# Shaping a minibinder against ribosomal protein uS8

The starting design was a 76-residue helical minibinder that laid its second and fourth helices across strands and loops of the small ribosomal subunit protein uS8 from Ureaplasma parvum serovar 3.

Target sequence: MYLDPIAELITKINNGRKAHKAEVSFATSKLKTAILELLVKEGYIKSYDIRPTENNKSETVVKLKYKNQTTSSINGFKQISKPGLRIYSTHLNLPKVLNGLGIAIITTSKGVMSDKQARKENVGGEVIAYVW

Starting binder: GEEELERAYEALFRILMRAARRDGYDPAGVEIFLRNIVRAMTAREMEDMAEEFARRNPDDLTLEELLSLIMRVSNQ

Backbone model:
């Protein structure tokens, strides 16, 4: 059982890509789904699917994406904000990941978005993770 | 202690910034990114990084190589 759902998502994707798995799965949540939508949009994962399980619960299955036979589309995926140490940015101090080659995943009042979109929307929020 | 860990965080941040400058990244653009990475590291991850640096001179590594090391210790 994972006490931190975002840590669960990140760990499973990292372990899966290192083991060259086609898919990884975890329990569904709205926040996880929003993060995955952003990852699909930015080209870091192939797709995801949500399927019901027993007891009115859902499972999310993520199809991992690789650039070639040996290279993941994700070079790094690091949790930034954690239970016990939340990390925030204003719209003026949003991080820029590797000169824009990666993204920061930000939860804002307008939803989950990348640092690029957050600048465009003039919002700040909690810095969930970096992916690159 | 807490003072020792804080010194380790600052030392790692300086290592990352030197690599970023060496690799041609805009310092203003990467500072917040690198500061947050360091702040997100646990004491165990910092210890593991110190072990890695005992084996390899961090100034011989690119920023991408340093980030790869960070990802390796973070998955434990």

On helix 2, Phe33 rested against target Val97, Leu98 and Tyr130, while Leu67 and Met71 of helix 4 met target Trp132. All structures were computed, and every outcome came from comparing predicted interface scores, not from measurement.

## The two helices and their edges

The first variant put leucine in place of Ala40, which touched target Ile80 and Lys82, and phenylalanine in place of Leu67, which touched target Leu98 and Trp132. It was far inferior by the score. No reliable pose emerged to show why.

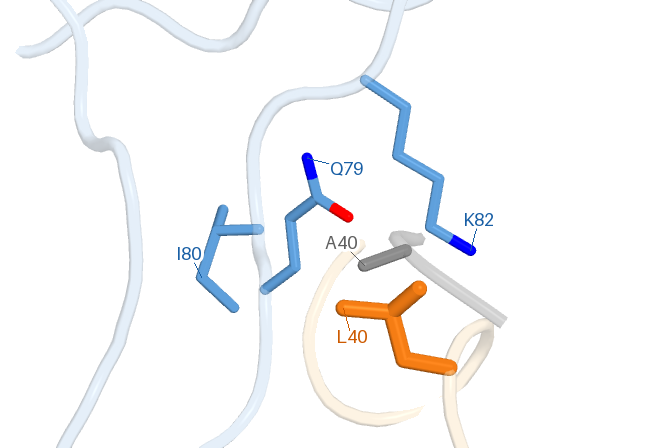
Leucine in place of Ala40 near target Ile80 and Lys82, with the old side chain gray, the new orange and target residues blue. In every panel, a dashed line is a polar contact in that particular model; the text goes by what most predictions agree on, which may be fewer bonds.

Again from the starting design, isoleucine went in place of Met46, which had no lasting contact, and aspartate in place of Asn75, which grazed target Asn14 and Lys18. Expected to be a stronger binder, this became the best design so far. Asp75 formed a salt bridge with target Lys18, plausibly the useful change, and backbone hydrogen bonds appeared from Gly29 to target Lys96 and from Phe33 to target Tyr130.

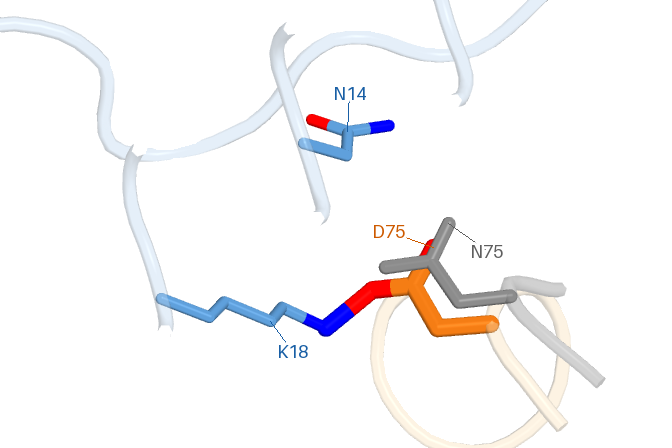
Aspartate in place of Asn75, near target Asn14 and Lys18.

Next came aspartate in place of Gly29, the partner of target Lys96, with arginine and leucine in place of Glu31 and Glu64, neither in steady contact. The score was essentially unchanged, and the mutations were dropped. Leu64 reached target Leu98, perhaps offsetting the backbone bond lost at position 29.

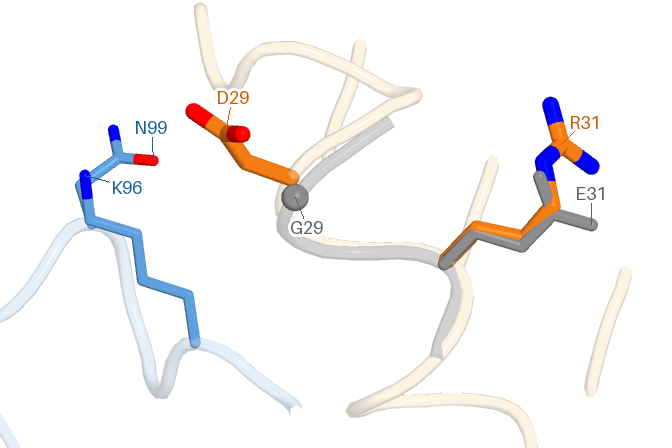
Aspartate and arginine in place of Gly29 and Glu31, with target Lys96 and Asn99.

Isoleucine in place of Asp26, which brushed target Asn99, accompanied tryptophan in place of Met71, which lay against target Gly76, Phe77, Lys78 and Trp132. A much weaker binder was predicted. Trp71 missed target Gly76 and Phe77, suggesting that a rigid ring followed this strand less well than flexible methionine.

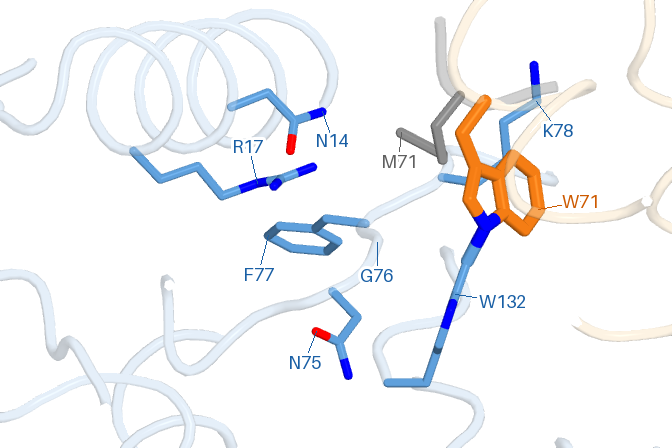
Tryptophan in place of Met71, near target Gly76, Phe77, Lys78 and Trp132.

Another variant put isoleucine in place of Ala40, beside target Ile80, and histidine and phenylalanine in place of Leu63 and Leu67, both near target Leu98. By the score it was greatly inferior. The backbone bond to target Lys82 vanished, and binder Tyr25 and Phe33 left target Leu98, possibly because added bulk shifted the helices.

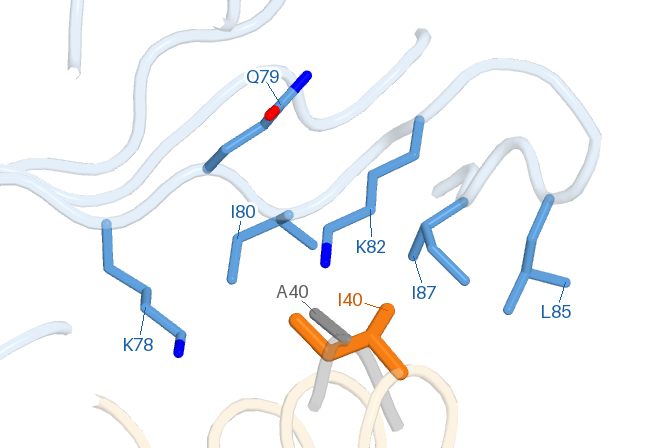
Isoleucine in place of Ala40, near target Ile80 and Lys82.

## The surface around target Tyr130 and Lys78

Aspartate was tried in place of Phe33, which covered target Val97, Leu98 and Tyr130, with glutamine in place of Ile70, which touched target Lys78. Binding was expected to be far weaker, and the binder could not be placed reliably. Burying a charge on that nonpolar patch was probably costly.

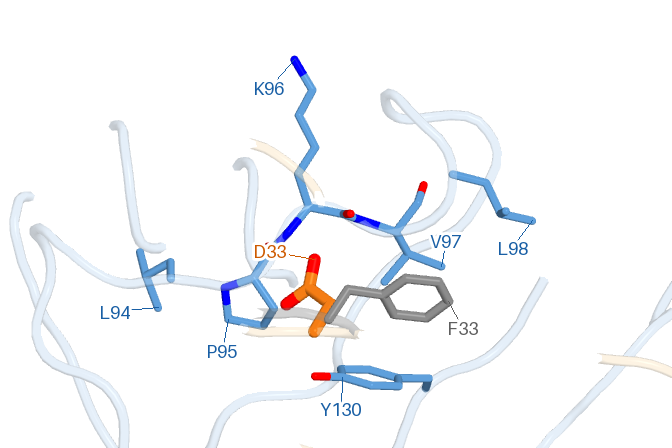
Aspartate in place of Phe33, overlaid on the earlier pose near target Val97, Leu98 and Tyr130.

Leucine in place of Ile37, a neighbor of target Lys78 and Tyr130, came with arginine and leucine in place of Glu47 and Glu64, which lacked steady contacts. This variant was superior by the score and became the best design so far. Leu37 kept both neighbors, binder Phe33 gained target Lys96, and Leu64 met target Leu98. That last contact had appeared earlier without a net gain, so the credit remained uncertain.

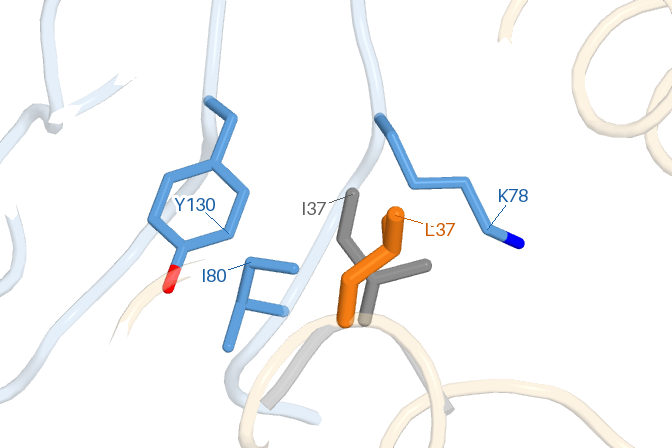
Leucine in place of Ile37, near target Lys78, Ile80 and Tyr130.

The next variant had phenylalanine in place of Tyr25, which touched target Leu98 and Asn99, and isoleucine and lysine in place of Phe33 and Leu37, both against target Tyr130. It scored as far inferior and had no dependable pose. Losing the ring at 33 or setting a positive charge beside target Lys78 could have been responsible.

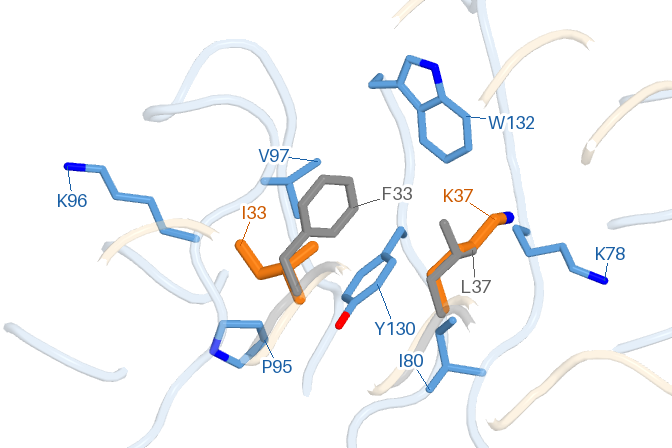
Isoleucine and lysine in place of Phe33 and Leu37, overlaid on the earlier pose near target Lys78 and Tyr130.

Aspartate then went in place of Leu37, beside target Lys78 and Tyr130, methionine in place of Arg39, on target Ile87, and glutamine in place of Ile70, by now out of steady contact. The prediction was for much weaker binding. Asp37 formed a salt bridge with target Lys78 but left target Tyr130, while binder Glu45 lost its own bridge to that lysine. Apparently packing was sacrificed merely to exchange one charge pair for another.

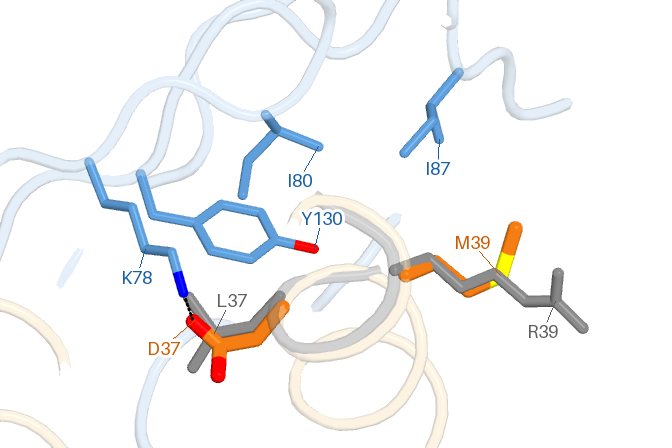
Aspartate and methionine in place of Leu37 and Arg39, near target Lys78, Ile87 and Tyr130.

Isoleucine in place of Asn36, which touched target Ile87 and hydrogen-bonded to target Tyr130, was paired with valine in place of Ile70. The pair was markedly inferior by the score. Ile36 met target Ile80, Pro95 and Tyr130, but backbone bonds to target Lys96 and Asn99 disappeared, perhaps outweighing that packing.

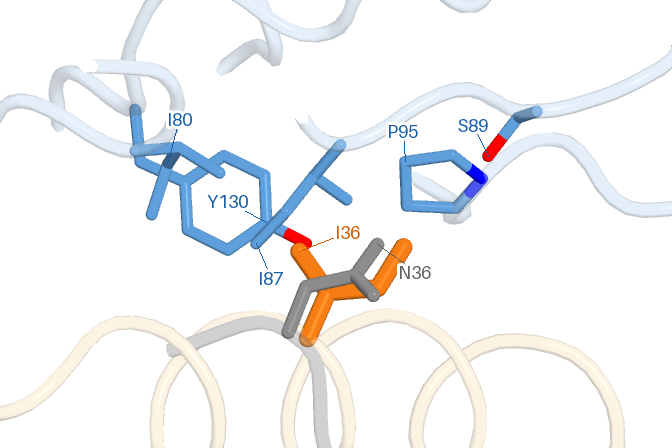
Isoleucine in place of Asn36, near target Ile80, Pro95 and Tyr130.

Isoleucine in place of Asn36 was also combined with serine in place of Thr42, which skimmed target Lys82. A far weaker binder was expected. Without a trustworthy pose, contacts offered no explanation.

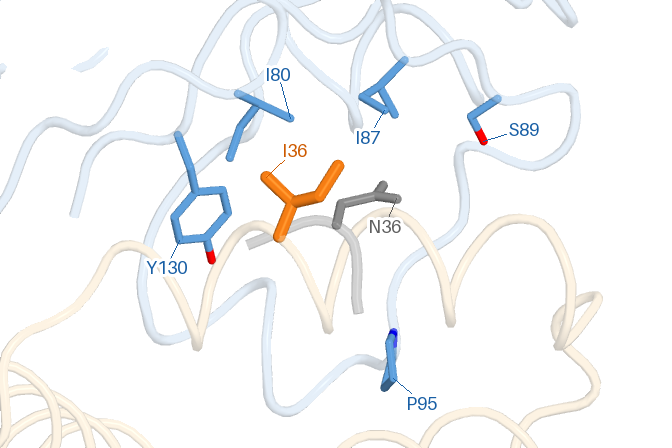
Isoleucine in place of Asn36, with target Ile87 and Tyr130.

In another combination, isoleucine in place of Asn36 joined leucine in place of Pro27, which had no steady contact, and serine in place of Val30, which grazed target Lys96. The variant was superior by the score and became the best design so far. Ile36 nestled among target Ile80, Ile87, Pro95 and Tyr130, a largely nonpolar cluster suited to isoleucine. Neither Leu27 nor Ser30 held a contact, so they may have helped indirectly, by adjusting the start of helix 2.

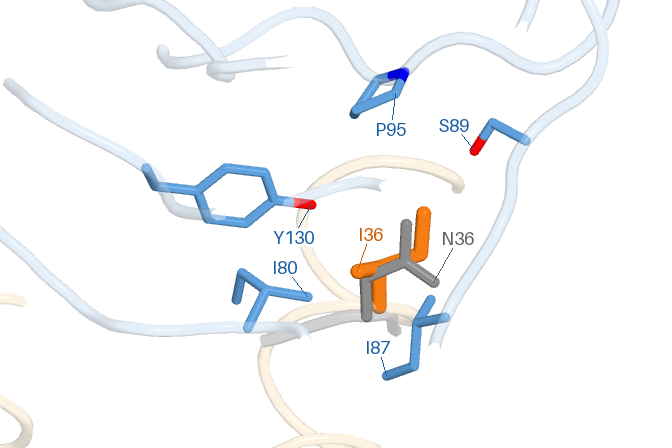
Isoleucine in place of Asn36, near target Ile80, Ile87, Pro95 and Tyr130.

## The patch at target Trp132 and the neighboring loop

Aspartate and threonine went in place of Glu45 and Ser74, both polar partners of target Lys78, and phenylalanine in place of Leu67, on target Leu98 and Trp132. Predicted binding was much weaker. Phe67 kept those neighbors, but the salt bridge and hydrogen bond to the lysine were lost, along with the contacts of binder Ala40. Aspartate was probably too short to reach.

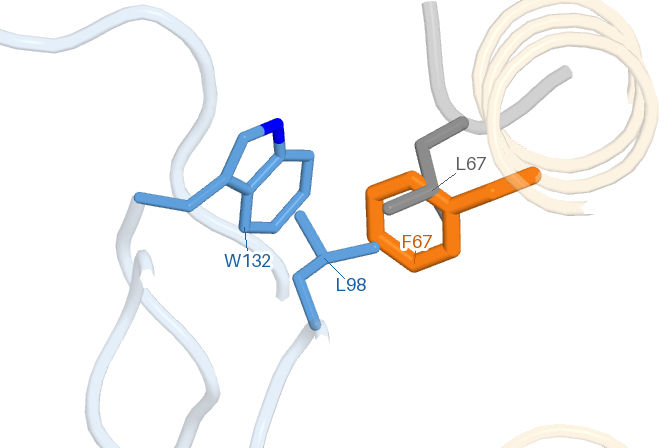
Phenylalanine in place of Leu67, near target Leu98 and Trp132.

Asparagine in place of Ile32, which lay on target Asn93 and Pro95, came with lysine in place of Arg39, on target Ile87. This variant scored about level with the best design so far and was not kept. Lys39 preserved its contact, while Asn32 hydrogen-bonded to the backbone of target Asn93, perhaps compensating for lost packing.

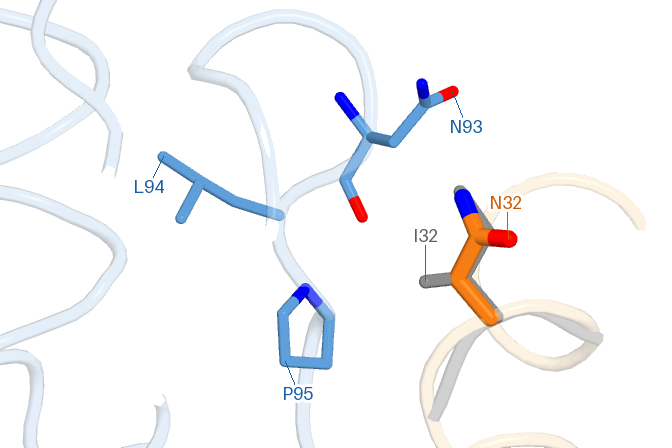
Asparagine in place of Ile32, near target Asn93 and Pro95.

Tryptophan was put in place of Gly29, which now only brushed target Lys96, and glutamine in place of Met71, which spanned target Gly76 to Lys78 and Trp132. The result was far inferior by the score, with no credible pose. Crowding at 29 and added polarity at 71 were both plausible causes.

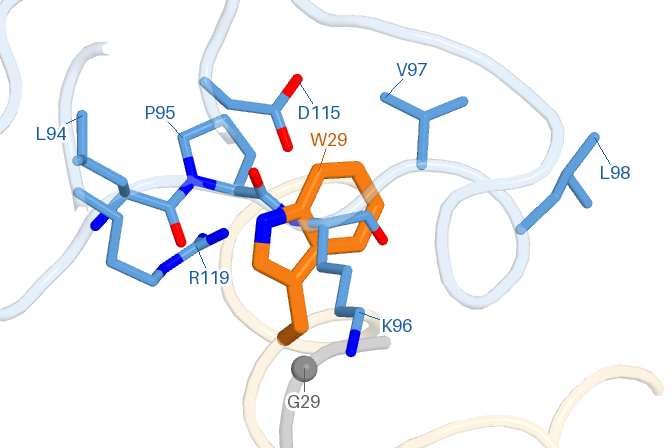
Tryptophan in place of Gly29, overlaid on the earlier pose near target Pro95, Lys96 and Val97.

Phenylalanine in place of Tyr25 and tryptophan in place of Leu67 altered two neighbors of target Leu98. This was expected to be a much weaker binder. Both kept their contacts and Trp67 added target Tyr130, but binder Leu63 and Ser74 lost packing, as though the large ring had displaced helix 4.

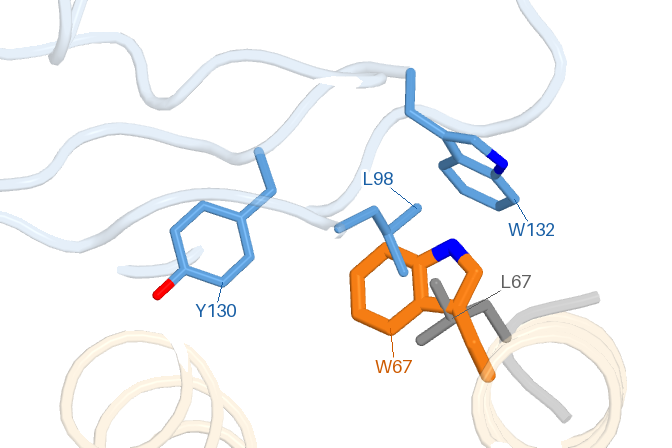
Tryptophan in place of Leu67, near target Leu98, Tyr130 and Trp132.

## The face of helix 2

One variant carried tyrosine in place of both Ile32 and Ala40, and tryptophan in place of Arg39, residues that together touched target Ile80, Lys82, Ile87, Asn93 and Pro95. It proved greatly inferior by the score. No pose was dependable, possibly because this face lacked room for the rings.

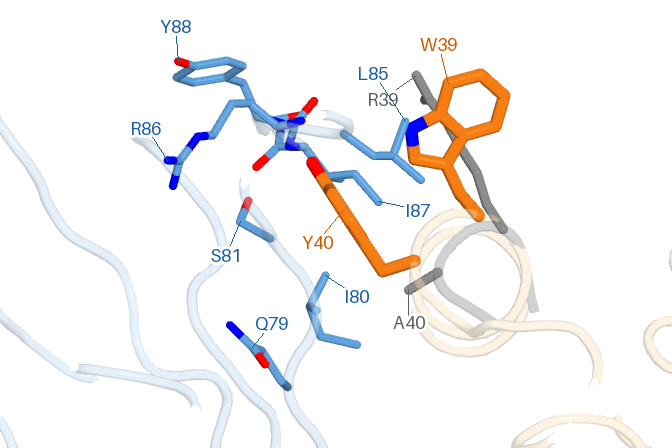
Tyrosine and tryptophan in place of Ala40 and Arg39, overlaid on the earlier pose near target Ile80 and Ile87.

Leucine in place of Ile32, on target Asn93 and Pro95, accompanied histidine in place of Phe33, which covered target Pro95 through Leu98 and Tyr130. Far weaker binding was predicted. His33 retained only target Tyr130, and Leu32 scarcely reached target Asn93. The smaller, more polar ring seemed a poor match for the loop.

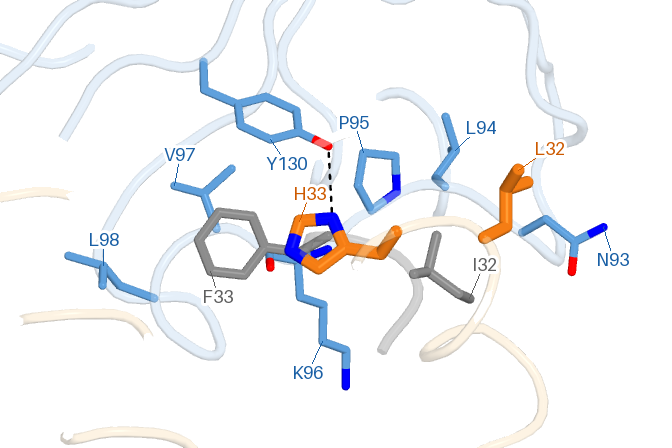
Histidine and leucine in place of Phe33 and Ile32, near target Asn93, Pro95, Leu98 and Tyr130.

## The interface as a whole

The best design overall carried Leu27, Ser30, Ile36, Leu37, Ile46, Arg47, Leu64 and Asp75. It was far superior to the start by the score, with a confidently predicted interface.

Final binder: GEEELERAYEALFRILMRAARRDGYDLAGSEIFLRILVRAMTAREIRDMAEEFARRNPDDLTLLELLSLIMRVSDQ

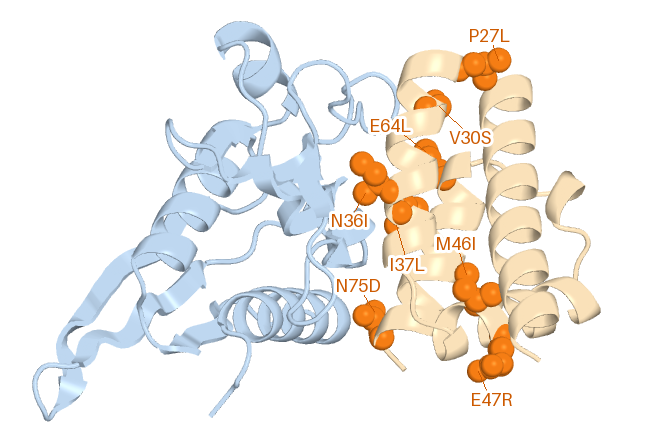
The final complex, with the target pale blue, the binder pale orange and mutated side chains as orange spheres.

The predictions favored a closely fitted nonpolar center: phenylalanine at binder position 33 against target Tyr130 and the nearby loop, an aliphatic residue at 37, and Leu67 and Met71 against target Trp132. Isoleucine at 36 was favored only alongside Leu27 and Ser30. Around this center, they favored small Ala40 beside target Ile80, Glu45 and Ser74 as partners for target Lys78, and Asp75 opposite target Lys18.

Variants with larger residues at 40, aromatics at 67, charges at 37 or replacements for Phe33 or Met71 were all expected to bind much more weakly. These were the choices to avoid, although none was tested alone.